Antibody variants against S-adenosylmethionine tRNA ribosyltransferase

Target, bacterial S-adenosylmethionine tRNA ribosyltransferase (possibly a single domain): MAESIRRLATQRGAEKSICPSEVARELGGESWRGLMRPVRDTAMELARQGEIEVLRKGKPVEPGEVRGVIRLRIAAR

Starting antibody Fv, with VH and VL each numbered sequentially: VH: QVQLVQSGAEVKKPGASVKVSCKAFGYTSDRDFIHWVRQAPGQGLEWVGWIKPYSGRANYAQKFQGRVTMTRDTSISTAYMELSRLRSDDTAVYYCARAPSDSPDKVIWGQGTMVTVSS VL: DIQMTQSPSSVSASVGDRVTIACRASESIITLLNWYQQRPGKAPQLLIYAASKLGSGVPSRFSGSGSGTDFTLTINSLQPEDFATYYCQQTYGATDTFGGGTKLEIK

The two are predicted to dock like this:
């Protein structure tokens, strides 16, 4: 799961972002909805490690119990 | 417009600790990574770790885990690296560098801080 | 931590030459690789980020390529100011790693 997030976010580039559902659909196909919570949780851990950014309404937020729609972007280190 | 100014050179004995500071002047973002990188005389660059100033989250190279602590004081725009139980092979120039996640084309480096560890 | 292997460790070249420097990662880092230039007595300066994108103010004679584990820095038509040491840096995962460096010397 983490590898899929890293790859999709890196391919999209630091100027853009991905939706967590893009990761869920790649991994889960028709059963993708059940992967949404795991994808969000994995994304939060990647953000804590400095690998990606979690975005709310186009702005980076601290990883954690973030509510609502998020997007994911590769962190340029 | 951003500049990083580091604390002055230090001479330490084996077993001591050193704390190097890195003060940012100009606009900075809480999203920035502050890296610490060292270079022993005549040697290559060695990554020590990074800190995110807003959260205080840090990651260290495995080699330094347990001996290095990175902190910051956001009220004075300053990051710190403390290295403990110093050995002669810790003698190096220690750089801080700012790597902004929203401007990946721009990385700003401090002037370096020479730390000499000798008996 | 991911290991980065740079080659060659040194290269001798003349002004106007084309030079290629290689960097290999111990595991795939996708395109999360930077290149730095360091002149003697100076702090490093960013040349390339994301494997192939030019840093701010960097001349177009510098280019980067590669993905996965194998990466290349190319300098076309060397200038006198290009004689320096070059480092790759991976930024994949939780930690970073520099390569061992390549010293570019005047012939």
């Amino acid at each position: 799961m983490a590898e899929s997030i890293r790859r999709l976010a890196t391919q999209r580039g630091a100027e853009k972002s991905i939706c967590p559902s893009e990761v869920a659909r790649e991994l889960g196909g028709e059963s993708w909805r059940g992967l949404m919570r795991p994808v969000r949780d994995t994304a939060m851990e990647l953000a804590r490690q400095g690998e990606i950014e979690v975005l709310r309404k186009g702005k980076p937020v601290e990883p954690g119990e973030v509510r609502g729609v998020i997007r994911l972007r590769i962190a340029a280190r | 417009q951003v500049q990083l100014v580091q604390s002055g050179a230090e001479v330490k004995k084996p077993g001591a600790s050193v704390k190097v500071s890195c003060k940012a002047f100009g606009y900075t973002s809480d999203r920035d990574f502050i890296h610490w990188v060292r270079q022993a005389p005549g040697q290559g660059l060695e990554w020590v770790g990074w800190i995110k100033p807003y959260s205080g989250r840090a990651n260290y190279a495995q080699k330094f885990q347990g001996r290095v602590t990175m902190t910051r004081d956001t009220s004075i725009s300053t990051a710190y690296m403390e290295l403990s139980r110093l050995r002669s092979d810790d003698t190096a120039v220690y750089y801080c560098a700012r790597a902004p996640s929203d401007s990946p084309d721009k990385v700003i480096w401090g002037q370096g801080t020479m730390v000499t560890v000798s008996s | 931590d991911i290991q980065m292997t740079q080659s060659p460790s040194s290269v001798s070249a003349s002004v106007g030459d084309r030079v290629t420097i290689a960097c290999r990662a111990s595991e795939s880092i996708i395109t999360l690789l930077n290149w730095y230039q360091q002149r003697p007595g100076k702090a490093p300066q960013l040349l390339i980020y994301a494997a192939s994108k030019l840093g701010s103010g960097v001349p177009s004679r510098f280019s980067g390529s590669g993905s996965g584990t194998d990466f290349t820095l190319t300098i076309n038509s060397l200038q006198p100011e290009d004689f320096a040491t070059y480092y790759c840096q991976q930024t994949y995962g939780a930690t970073d790693t520099f390569g061992g460096g390549t010293k570019l010397e005047i012939k």

The structures and binding effects here are model predictions, so experiments might show something different.

1. If the VL K53H variant were built, would it beat the starting design at binding the target? Prediction: Probably not; it falls far short. Lys53, in CDR-L2, only grazes target Glu15, and with histidine the complex has no reliable modelled arrangement. A shorter, mostly neutral side chain may give up an attraction to that glutamate. The start remains the working design.

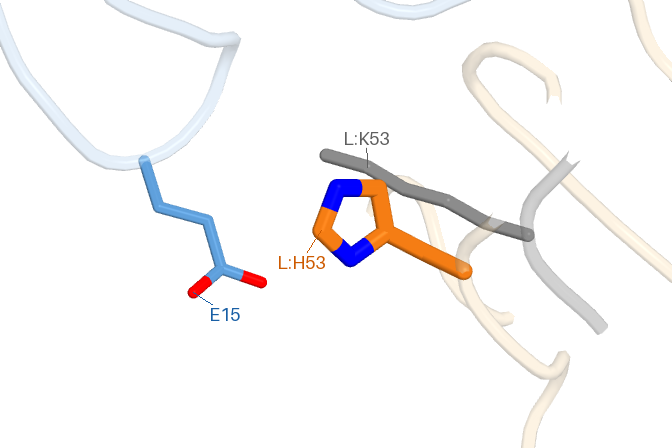
VL K53H is shown beside target Glu15, with the old side chain gray, the new one orange and the target residue blue. Only one of the repeated predictions is pictured each time, with dashes for its possible hydrogen bonds; the text counts only contacts that most of the models share.

2. True or false: the VL T91Q variant and the working design bind about equally? Prediction: True. In CDR-L3, Gln91 keeps threonine's packing and backbone hydrogen bond with target Arg77 and adds a bond to that residue's backbone. Hydrogen bonds from VL Asn34 to target Arg77 and from VH Ser101 to target Glu53 disappear, perhaps cancelling the gain. Thr91 stays.

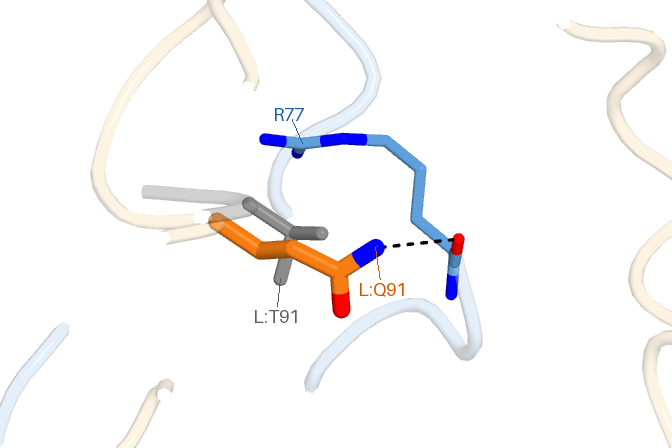
VL T91Q is shown with target Arg77.

3. Does VH P104I/VL T31L make the antibody stick better? Prediction: No, binding becomes far worse. Beforehand, VH Pro104 rests against target Ala76 and VL Thr31 brushes target Thr10; afterwards, the antibody cannot be placed with confidence. Losing the rigid proline may loosen CDR-H3, but either swap could be responsible, and neither is kept.

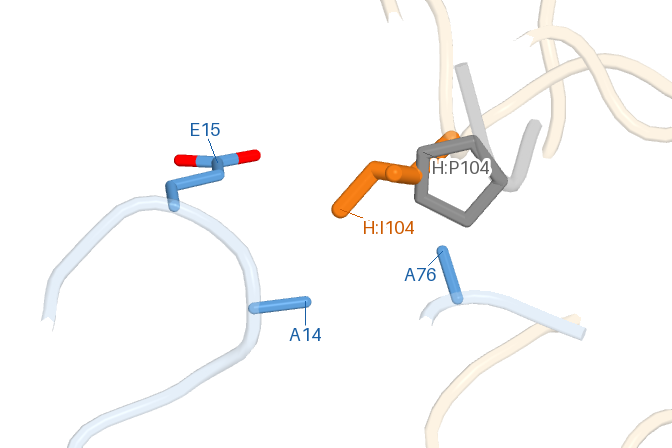
VH P104I is shown with target Ala14, Glu15 and Ala76.

4. Does VL I30L compromise binding? Prediction: It does not; it strengthens it. Both side chains lie against Arg6 and Thr10 on a target helix. Elsewhere, VL Tyr49 gains a hydrogen bond to target Glu15, and VH Trp50 loses contact with target Arg77. VH Arg31 gives up its salt bridge to target Glu53 but also escapes the like charge of target Arg73. Leucine branches farther from the backbone, which may let the antibody settle differently. VL I30L enters the working design.

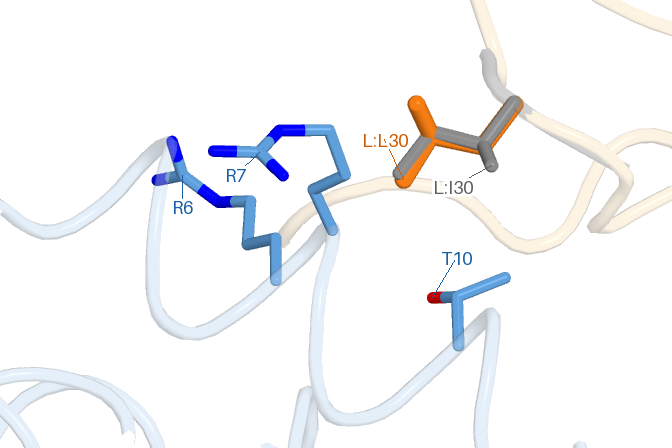
VL I30L is shown with target Arg6, Arg7 and Thr10.

5. Is the VH H35Q/VL G93D variant expected to keep, gain or lose binding? Prediction: It is likely to lose a great deal. The contacts do not explain this: VH position 35 still skims target Arg77, VL position 93 keeps its backbone bond to it, and VL Asp96 even gains packing there. Repulsion between the new aspartate and nearby target Glu51 is possible, but the swaps are not tested separately. Both are dropped.

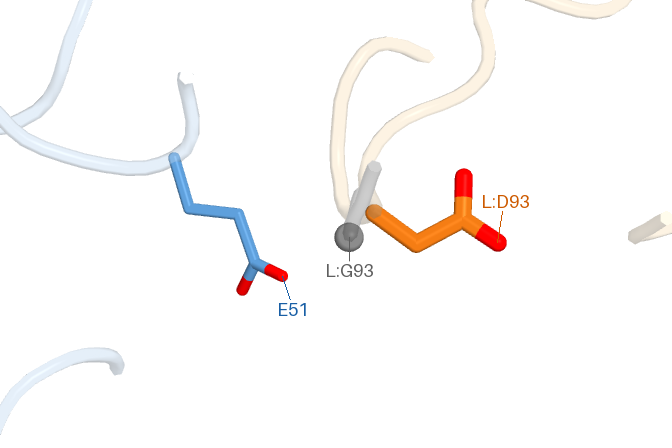
VL G93D is shown with target Glu51.

6. How should VH P100N rank against the working design in binding? Prediction: Level with it. Proline and asparagine alike make only marginal contact with target Ala76 from CDR-H3. VH His35 gains packing against target Arg77 and VH Ser101 bonds to the backbone of target Ala76, but VH Arg31 again approaches target Arg73, a repulsion that may offset these gains. The working design is unchanged.

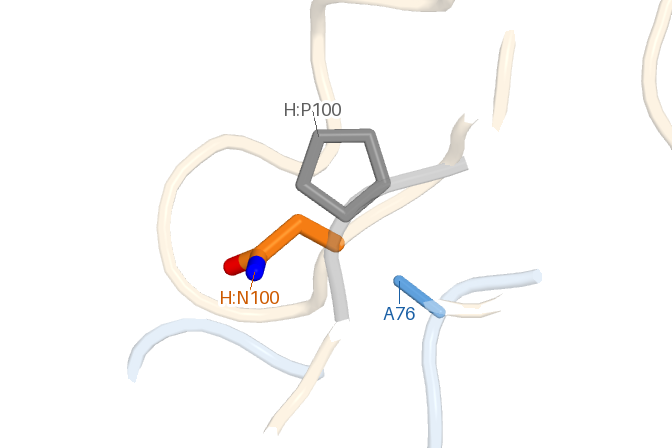
VH P100N is shown with target Ala76.

7. Assuming VL L30T/G93Q were built, would it outbind the working design? Prediction: Probably not; it falls well short. Leu30 covers target Arg6 and Thr10, and the Gly93 backbone bonds to target Arg77, whereas the variant has no dependable pose. Smaller, more polar threonine may cover the helix poorly, though the glutamine could also be at fault. Neither swap is retained.

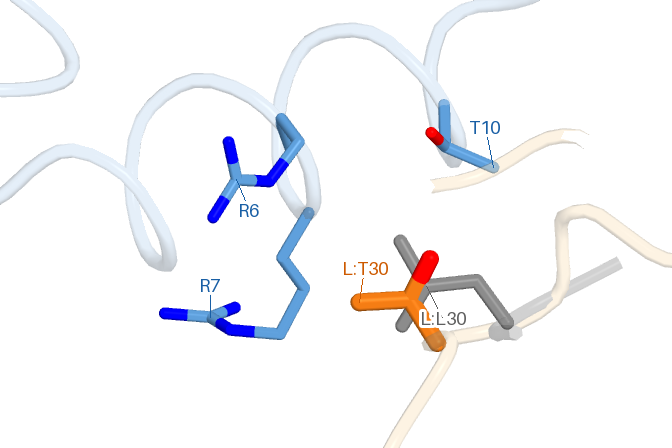
VL L30T is shown with target Arg6, Arg7 and Thr10.

8. True or false: VH R31S/P100N binds about as well as the working design? Prediction: False; it binds better. In CDR-H1, Arg31 leans on target Pro60 and bonds to its backbone, while Ser31 instead hydrogen-bonds to target Glu53 and Arg73. Position 100 still hardly reaches target Ala76. VH Asp30 takes over the contact with target Pro60 and VH His35 gains packing and a hydrogen bond with target Arg77, while VH Tyr54 leaves target Glu62. Since P100N alone is neutral, R31S seems to make the difference, at least alongside Asn100, perhaps by removing a positive charge near target Arg73. Both swaps join the working design.

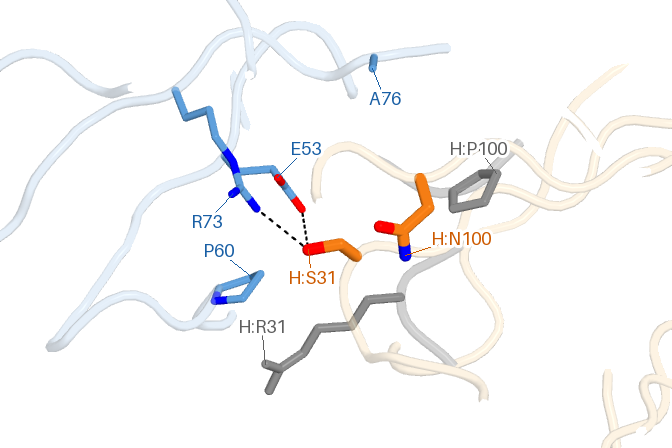
VH R31S/P100N is shown with target Glu53, Pro60, Arg73 and Ala76.

9. Does VH F33G help the antibody hold the target? Prediction: No, it makes binding much worse. The Phe33 ring in CDR-H1 lies against target Gly50, Ala75 and Arg77, and no convincing complex forms in the model without it. Glycine presumably leaves a cavity and a more flexible loop. Phe33 stays.

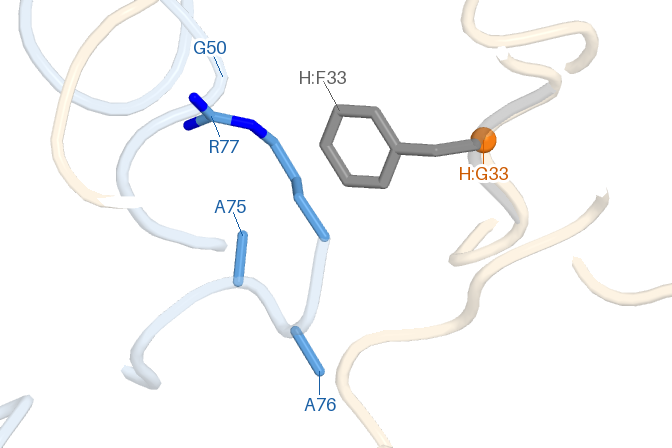
VH F33G is laid onto the earlier design's pose beside target Gly50, Ala75, Ala76 and Arg77.

10. Is binding compromised by VH F33E? Prediction: Yes, severely. Glutamate could in principle pair with target Arg77, yet the variant's placement is uncertain. Together with the glycine result, this suggests that the patch around target Gly50 and Ala75 needs a broad nonpolar surface, which a carboxylate cannot supply. The swap is discarded.

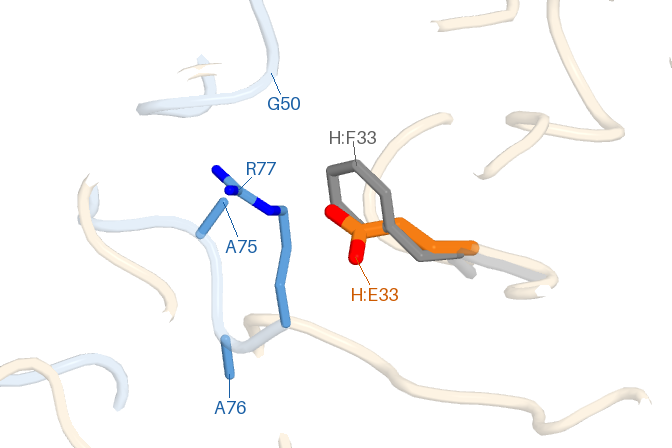
VH F33E is laid onto the earlier design's pose beside target Gly50, Ala75, Ala76 and Arg77.

11. Should VH N100I keep, gain or lose binding? Prediction: It is likely to keep it. Isoleucine, like asparagine, only brushes target Ala76. VH Ser31 loses both hydrogen bonds and replaces VH Asp30 against target Pro60, while VH Tyr54 returns to target Glu62. Position 100 thus appears tolerant, and the serine's bonds replaceable. The working design retains Asn100.

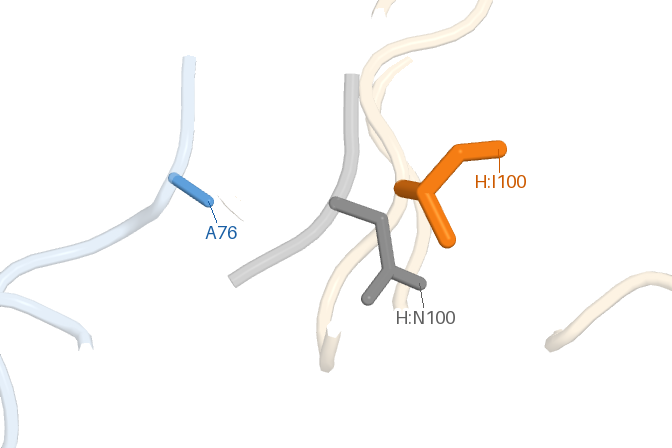
VH N100I is shown with target Ala76.

12. Where does VH D30L/D102N rank in binding relative to the working design? Prediction: About level. Leu30 extends the aspartate's contact with target Pro60 to Val61 and Glu62. In CDR-H3, Asn102 makes a hydrogen bond to target Arg73 where Asp102 has a salt bridge, and VH Ser101 loses its packing on that arginine. Wider nonpolar contact may balance the lost charge pair, or both swaps may matter little. Neither is adopted.

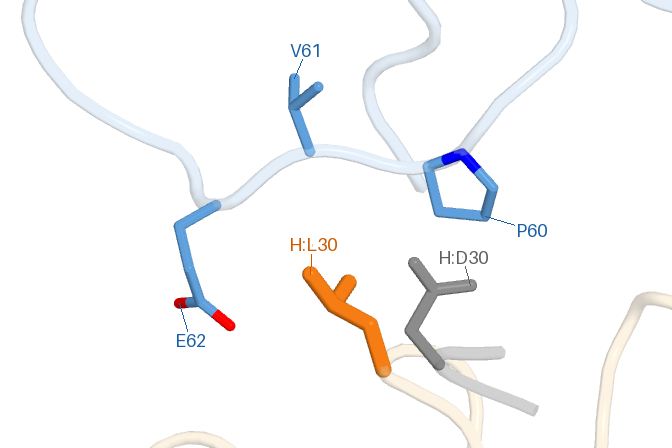
VH D30L is shown with target Pro60, Val61 and Glu62.

13. If VH A99E were made, would it beat the working design at binding? Prediction: Probably not; it trails by a wide margin. The small Ala99 side chain in CDR-H3 fits against target Arg77, and the glutamate variant yields no trustworthy pose. Despite the complementary charge, there is probably too little room for it. Ala99 stays.

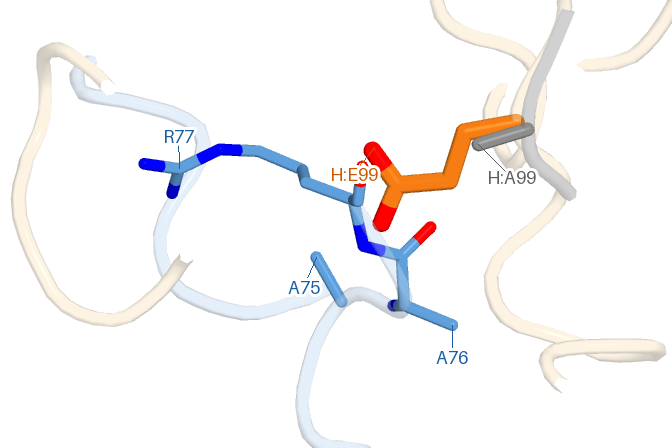
VH A99E is laid onto the earlier design's pose beside target Ala75, Ala76 and Arg77.

14. True or false: VH S31D and the working design bind about equally? Prediction: False; the variant binds far worse. The Ser31 hydroxyl can donate and accept hydrogen bonds, suiting both target Glu53 and Arg73. Aspartate may be repelled by that glutamate, although there is no reliable structure of the variant to check this against. Ser31 stays.

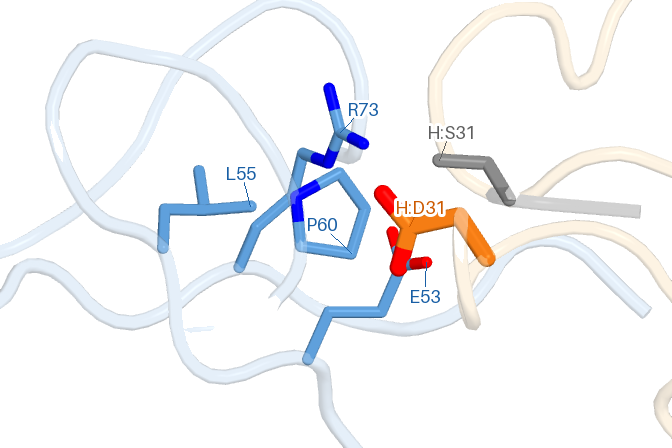
VH S31D is laid onto the earlier design's pose beside target Glu53, Leu55, Pro60 and Arg73.

15. Does VH S31Y/VL G93L make the antibody stick better? Prediction: No, binding stays roughly where it is. VH Tyr31 trades the hydrogen bonds to target Glu53 and Arg73 for contact with target Pro60, which VH Asp30 loses. VL Leu93 keeps the backbone bond to target Arg77 and adds packing against target Arg6 and Glu51. The new packing may compensate for the lost bonds, but the two effects cannot be separated. Neither swap is carried forward.

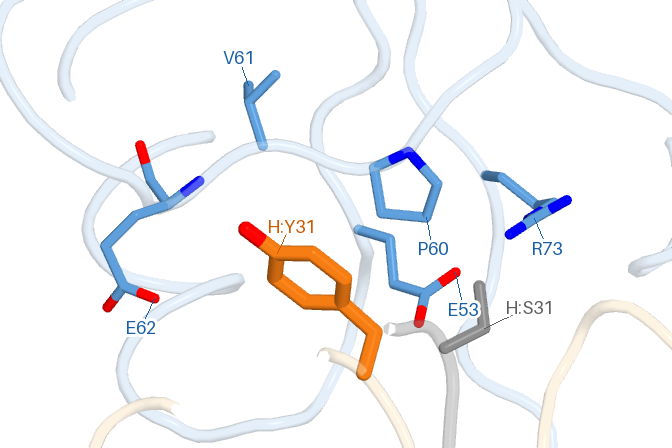
VH S31Y is shown with target Glu53, Pro60, Val61, Glu62 and Arg73.

The best design overall carries VL I30L and VH R31S/P100N. It has a confidently modelled interface and is predicted to bind far better than the start.

Its sequence: VH: QVQLVQSGAEVKKPGASVKVSCKAFGYTSDSDFIHWVRQAPGQGLEWVGWIKPYSGRANYAQKFQGRVTMTRDTSISTAYMELSRLRSDDTAVYYCARANSDSPDKVIWGQGTMVTVSS VL: DIQMTQSPSSVSASVGDRVTIACRASESILTLLNWYQQRPGKAPQLLIYAASKLGSGVPSRFSGSGSGTDFTLTINSLQPEDFATYYCQQTYGATDTFGGGTKLEIK

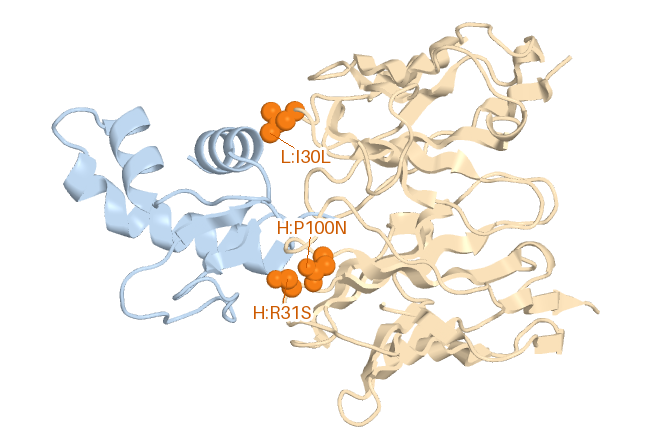
The whole final complex is shown with the target pale blue, the antibody pale orange and the side chains that differ from the start as orange spheres.

The predictions favor a close-fitting pocket around target Arg77, with an aromatic ring at VH 33 and a small side chain at VH 99. VH His35, VH Trp50, the CDR-L3 backbone and a salt bridge from VL Asp96 complete it in the model. Glycine at VH 33 is strongly disfavored, as is glutamate at VH 33 or 99, however inviting the arginine's charge looks.

Beside target Glu53 and Arg73, the predictions favor an uncharged residue at VH 31: serine ranks above arginine and far above aspartate, and tyrosine is tolerated in the pairing tried. Against target Arg6 and Thr10 they prefer leucine to isoleucine at VL 30, and near target Glu15 they strongly prefer lysine to histidine at VL 53, where the final model has a salt bridge.

VH 100 accepts proline, asparagine or isoleucine, and VL 91 threonine or glutamine, with little predicted change in binding. The combinations VH P104I/VL T31L, VH H35Q/VL G93D and VL L30T/G93Q are best avoided, though none of those predicted losses can be assigned to a single swap.